Scientist: The target is a methyltransferase from Katanobacteria, possibly just one domain of it, and the starting design is a 64-residue minibinder.

Target: MNIIWVNKTREDLAQEFSGIGVEIGVEQGVFSEIICQNKNVQKLYSIDAWKSHREYRDHTHQQKLDKFYELSKIRLSPYDCELVRKFSSEAASDFMDKVLDFVYIDANHDYEHVTEDIEMWLKKVKSGGIISGHDYIRRKGQDKYYAVVQAVNDFVKANKIEELFIYRGEQPASWKFIKP

Starting design: QYVELRVEGIVFHDNGDDPTVDLPLTLVREDGSTEVVIVTVPRADFDDQAINEAADEVYDAALG

Where is the site?

Colleague: It covers the target's first strand, N2 to V6, and its flanking residues, a loop from Y136 to K140, a helix carrying Y146, V149, Q150 and N153, and R168 in another loop. The binder meets it with its first strand and its helix. All structures and outcomes here are computed rather than measured, so they may be mistaken.

Scientist: Each mutation goes into the template, the best design so far. What does D48->F do in the binder's helix?

Colleague: It comes out far behind in the prediction. D48 rests against target N153 and forms a salt bridge with K157, although the like-charged D154 is close. With phenylalanine, no reliable binding pose emerges. A bulky ring probably suits this polar patch poorly.

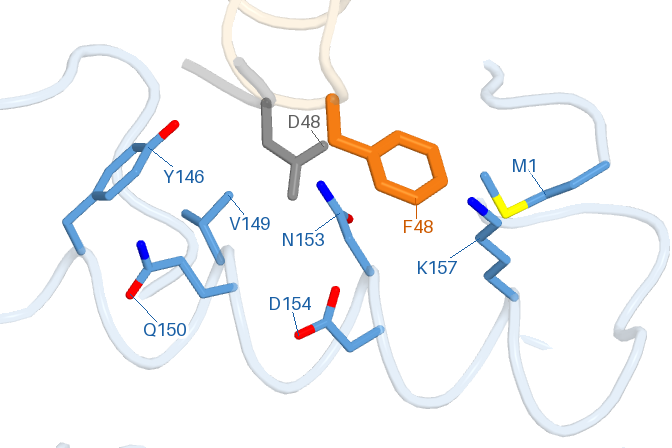
D48->F near target N153, D154 and K157, with the old side chain gray, the new one orange and target residues blue. Only one of the repeated predictions is pictured each time, with dashes for its possible hydrogen bonds; the description keeps to bonds found in a majority of the models.

Scientist: And its neighbor, Q49->F?

Colleague: That is expected to be a stronger binder, and it becomes the template. Glutamine lies against target R139, K140 and Y146. Phenylalanine keeps K140 and Y146 and trades R139 for I137 and V149, which suggests the spot welcomes a nonpolar group. Binder D47 also gains a salt bridge with K140, and binder N52 a hydrogen bond to the backbone of target I137.

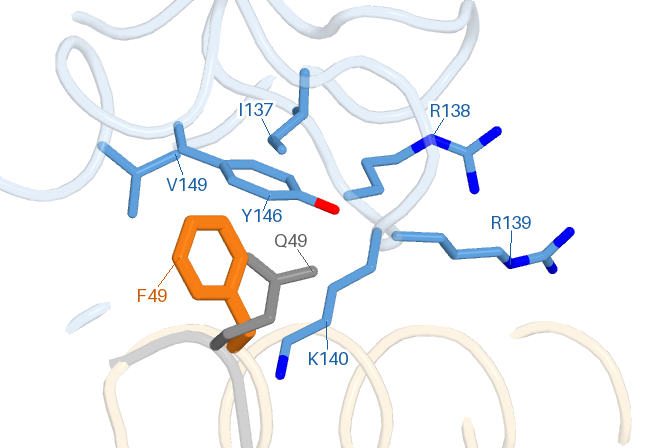
Q49->F among target I137, K140, Y146 and V149.

Scientist: What about F49->L at the same position?

Colleague: Leucine outperforms phenylalanine in silico and is carried forward. It holds on to target I137, K140 and Y146, and touches R139 in place of V149. Binder E53 gains a backbone hydrogen bond with target R138, while D47 loses its salt bridge. A smaller hydrophobic side chain may let the helix settle better against this loop.

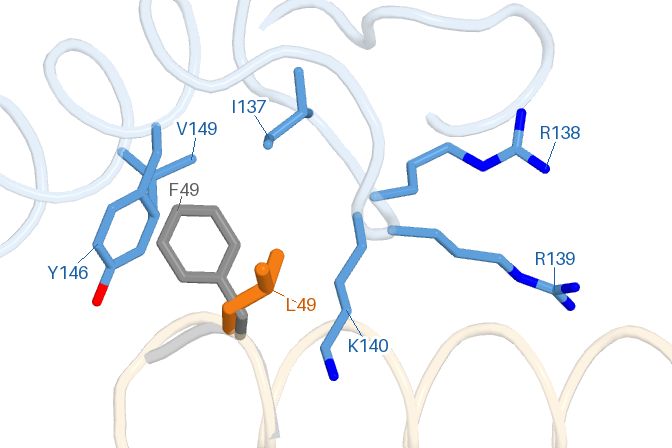
F49->L beside target I137, R139, K140 and Y146.

Scientist: How does R6->N fare in the binder's first strand?

Colleague: The predicted effect is strongly negative. Asparagine still lies against target I4, but arginine's salt bridge with E163 is gone. Binder V7 also loses its packing with target I3, and binder D56 with W5. In this template, the charge pair may help hold the strand in position.

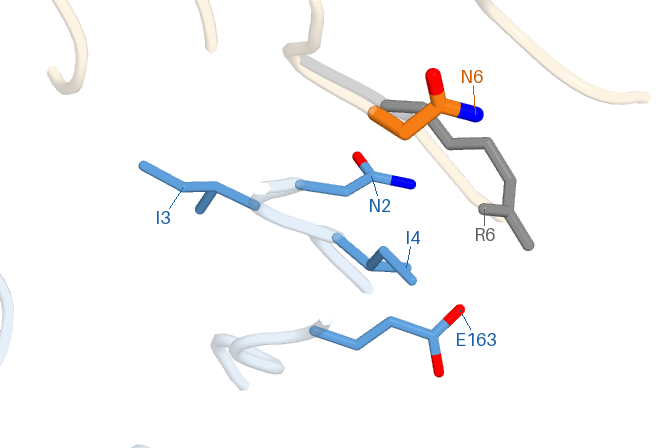
R6->N near target I4 and E163.

Scientist: And L5->G, in the same strand?

Colleague: It is far inferior by the score. L5 hydrogen-bonds to target W5 backbone to backbone and also packs against it. The glycine design cannot be placed with confidence. Glycine could make the same backbone bond, so the likelier problems are the missing hydrophobic side chain and a floppier strand.

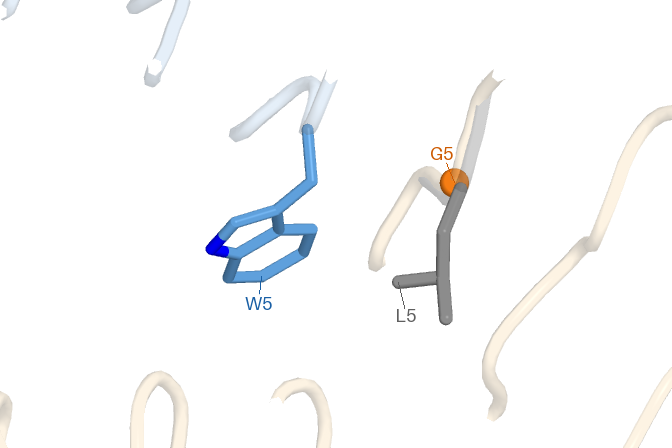
L5->G beside target W5.

Scientist: What happens with L63->M, at the end of the helix?

Colleague: It underperforms in silico. Leucine touches target N7, whereas methionine finds no lasting partner. Other contacts shift too: binder V3 gains a backbone bond with N7, but binder D48 loses its hydrogen bond and packing with target N153. The more flexible side chain may anchor this end less well.

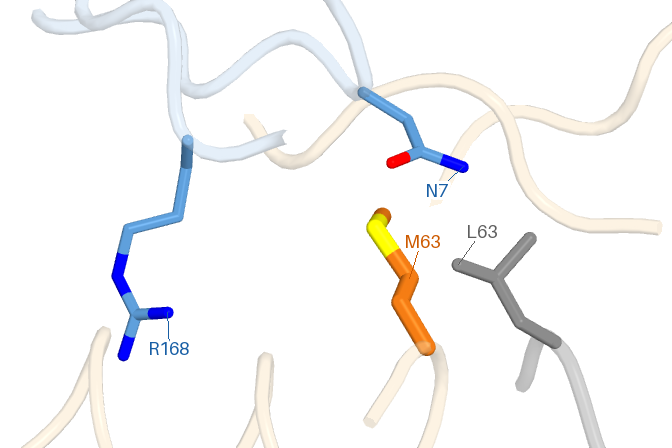
L63->M near target N7 and R168.

Scientist: How about V7->M, in the loop after the first strand?

Colleague: This design comes out ahead in the prediction and takes over as the template. The backbone bond to target I3 stays, while the side chain's packing moves from I3 to W5. Binder L25 and I51 also meet W5, as N52 and D56 leave it. The tryptophan's surroundings become more hydrophobic, which plausibly explains the gain.

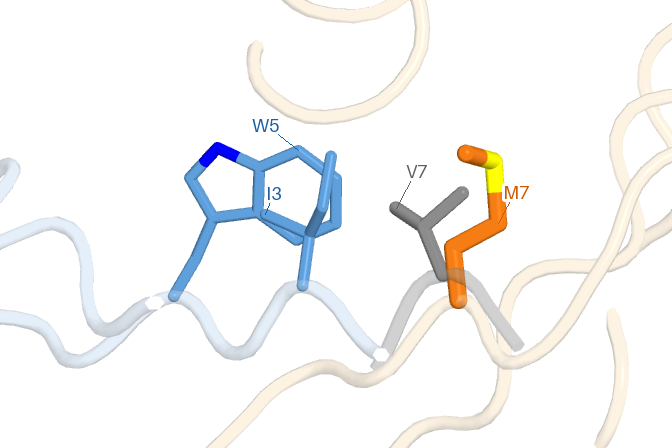
V7->M with target I3 and W5.

Scientist: What does D47->L do, just before the helix?

Colleague: It is expected to be a much weaker binder. In the current template, D47 again forms a salt bridge with target K140, and the leucine design has no dependable pose. Leucine cannot pair with lysine's charge. Aspartate often stabilizes the start of a helix, so the binder's own shape may suffer too.

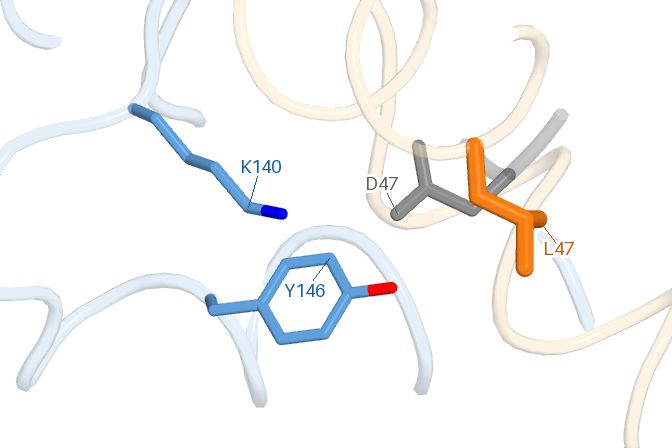
D47->L near target K140 and Y146, with the variant laid onto the earlier design's pose.

Scientist: Back in the loop, what about M7->W?

Colleague: Tryptophan falls far behind in the prediction. Methionine bonds to target I3 through its backbone and packs against W5, but the new design's placement is uncertain. The space seems to accept valine and favor slender, flexible methionine, while a large rigid ring may not fit.

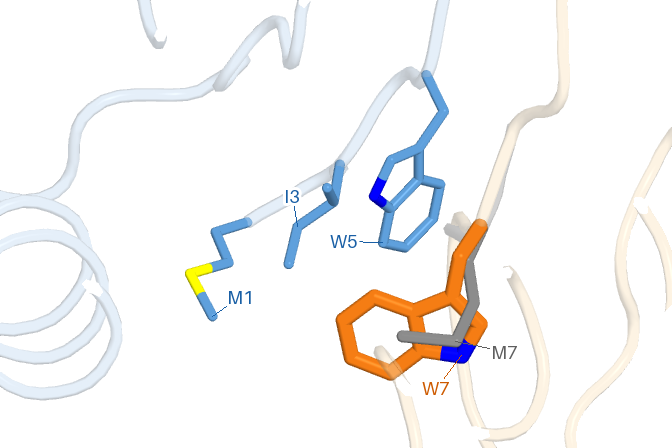
M7->W near target M1, I3 and W5.

Scientist: And E8->D, next door?

Colleague: The predicted effect is about neutral, so the template stays. Either acid rests against target N2, suggesting that the exact length matters little. Binder D60 picks up a salt bridge with target R138, without an evident benefit.

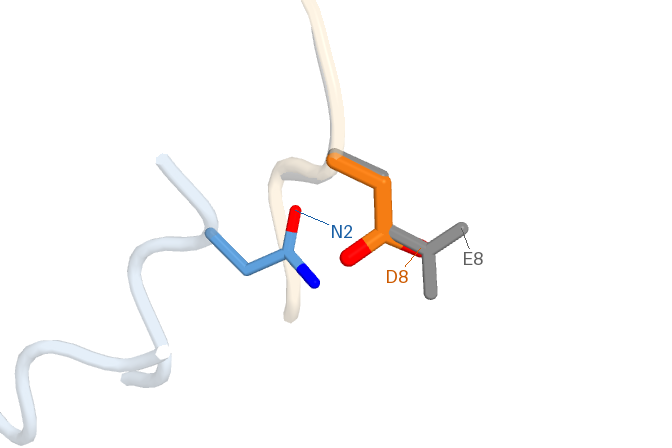
E8->D beside target N2.

Scientist: What does L5->N do to the strand?

Colleague: It underperforms badly in silico. Leucine's backbone bond and packing with target W5 give way to a complex with no trustworthy arrangement. Asparagine, like glycine, offers little hydrophobic surface and is a poor strand former, so either property could explain both results.

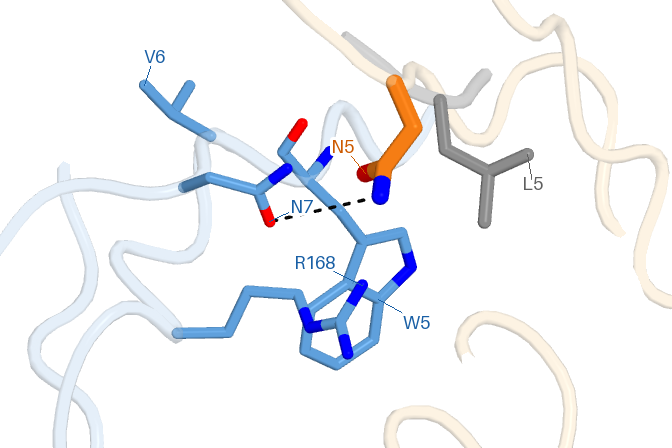
L5->N near target W5, V6 and N7.

Scientist: How does Y59->R fare, late in the helix?

Colleague: By the score, it is greatly inferior. Tyrosine spreads across target W5, V6, N7 and R168. Arginine keeps only the R168 contact and brings a positive charge close to both R138 and R168, while binder D60 loses its salt bridge with R168. Lost aromatic packing and charge repulsion probably both contribute.

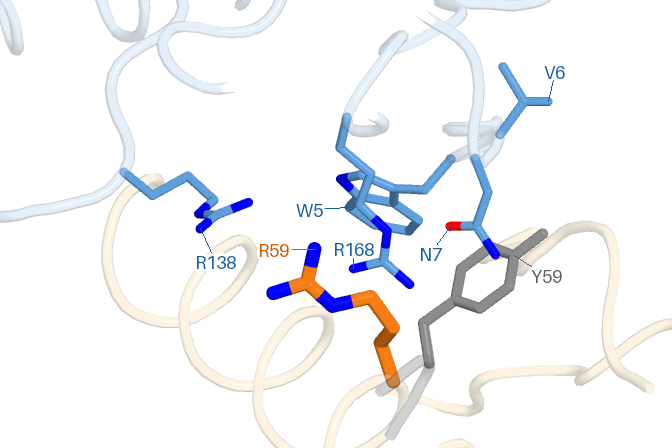
Y59->R among target W5, V6, N7, R138 and R168.

Scientist: And E53->R, in the middle of the helix?

Colleague: That design is expected to be a weaker binder. Glutamate lies against target R139 and hydrogen-bonds to the backbone of K140, whereas arginine only grazes R138. This positively charged loop likely prefers an acidic partner.

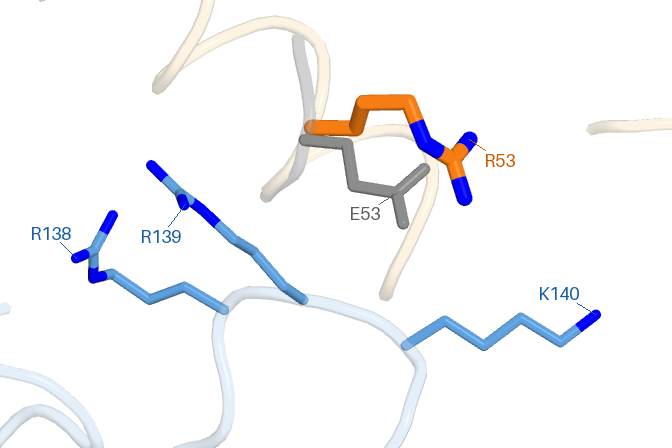
E53->R facing target R138, R139 and K140.

Scientist: What about A55->T, also in the helix?

Colleague: Its predicted effect is large and negative. Alanine sits directly against target W5, and with threonine no convincing pose is found. There may be room for little more than a methyl group, and threonine's branched side chain is also less suited to a helix.

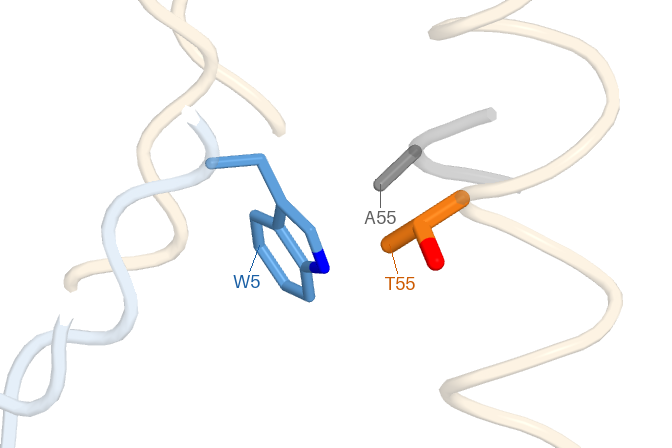
A55->T beside target W5.

Scientist: What happens with D60->Y, farther along?

Colleague: It comes out well behind in the prediction, by a wide margin. Aspartate forms salt bridges with target R139 and R168, while tyrosine makes no consistent contact. Binder Y59 also slips off target W5 and V6. The acid may be holding this part of the helix in place.

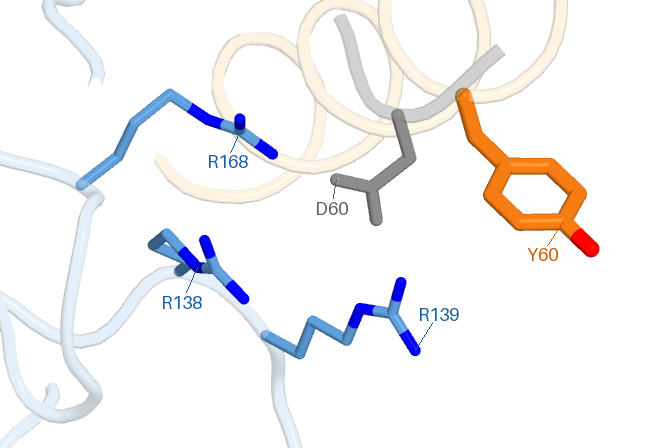
D60->Y near target R138, R139 and R168.

Scientist: And D60->P?

Colleague: Proline is inferior to the template by the score. The salt bridges are replaced by a backbone hydrogen bond to target N7. Binder A62 reaches N7 too, and Y59 gains a backbone hydrogen bond to R168 but stops packing against W5, V6 and R168. As with tyrosine, removing the charge seems to unseat the neighboring ring.

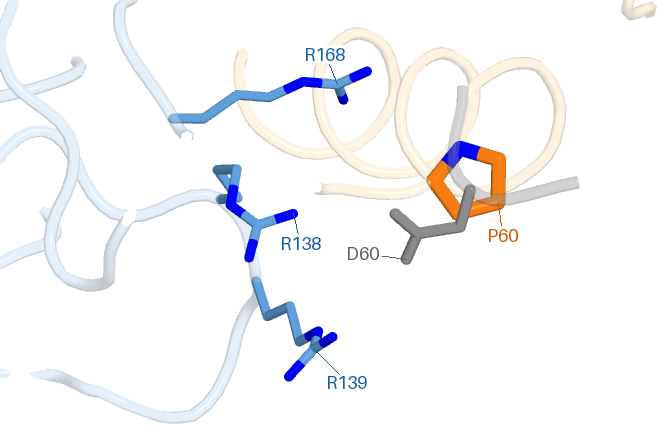
D60->P near target R138, R139 and R168.

Scientist: What does R6->N do in the strand now that the template carries M7?

Colleague: This time it outperforms the template in silico, and it is kept. Arginine's contacts with target I4 and E163 go, and asparagine merely brushes M1 and N2. The strand slides along by two residues: binder V3 replaces L5 as the backbone partner of target W5, binder Y2 packs against I4, and M7 leaves I3's backbone and W5. The only difference from the earlier attempt is methionine for valine at position 7, so methionine may make this new alignment favorable once the salt bridge is released.

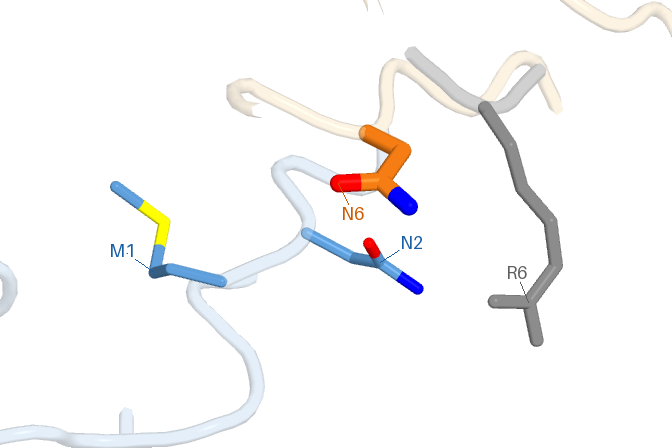
R6->N near target M1 and N2, with the old binder laid onto the new pose.

Scientist: How about D56->T, in the helix?

Colleague: It comes out roughly level in the prediction and is not adopted. Threonine still touches target R138 but gives up aspartate's salt bridges with R138 and R168. Binder E53 and D60 each form one with R138, which may compensate, though E53 lets go of R139 and K140.

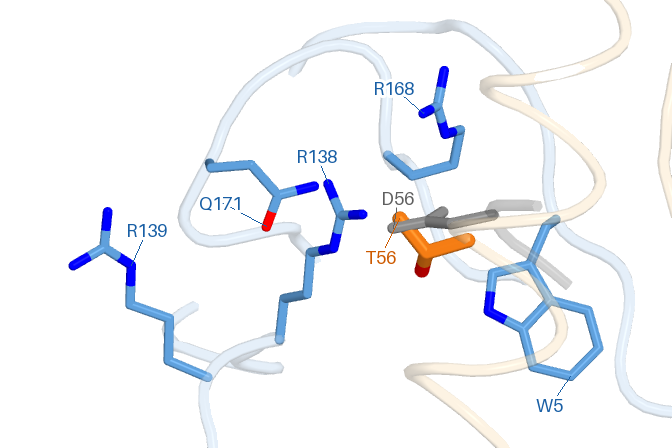
D56->T near target R138 and R168.

Scientist: Which design is best overall?

Colleague: The one that combines R6->N, V7->M and Q49->L. It is expected to be a much stronger binder than the starting design, and its interface is predicted with confidence.

Final design: QYVELNMEGIVFHDNGDDPTVDLPLTLVREDGSTEVVIVTVPRADFDDLAINEAADEVYDAALG

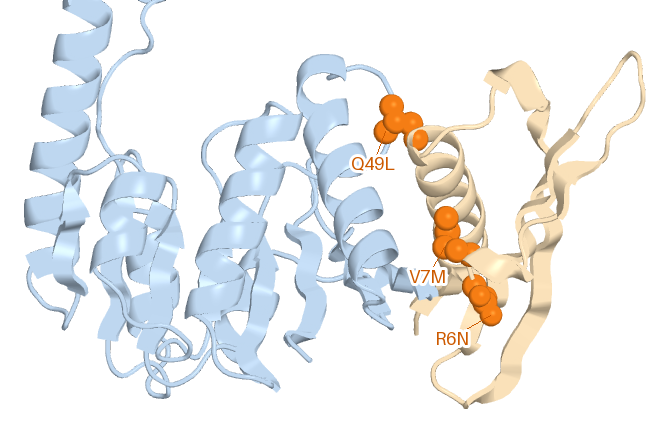
The whole final complex, with the target pale blue, the binder pale orange and the side chains that differ from the start as orange spheres.

Scientist: So what does this target want from a binder?

Colleague: The predictions favor a strand that pairs with the target's first strand, with binder V3, L5 and M7 bonding through their backbones to target W5, I3 and M1. They also favor nonpolar cover for W5, supplied by binder V3, L5, I51, a small A55 and an aromatic Y59. Position 7 does best with methionine, and the preference at position 6 depends on that choice.

Along the helix, they favor leucine at 49, against target I137 and Y146, and keeping L63. Acidic residues suit binder positions 47, 53 and 60, near the target's basic loop and R168, as well as 48, beside target N153. Position 56 tolerates threonine, and position 8 takes either acid.

The changes they disfavor are arginine at 53 or 59, hydrophobic replacements for the acids at 47, 48 and 60, glycine or asparagine at 5, and added bulk near W5, such as tryptophan at 7 or threonine at 55.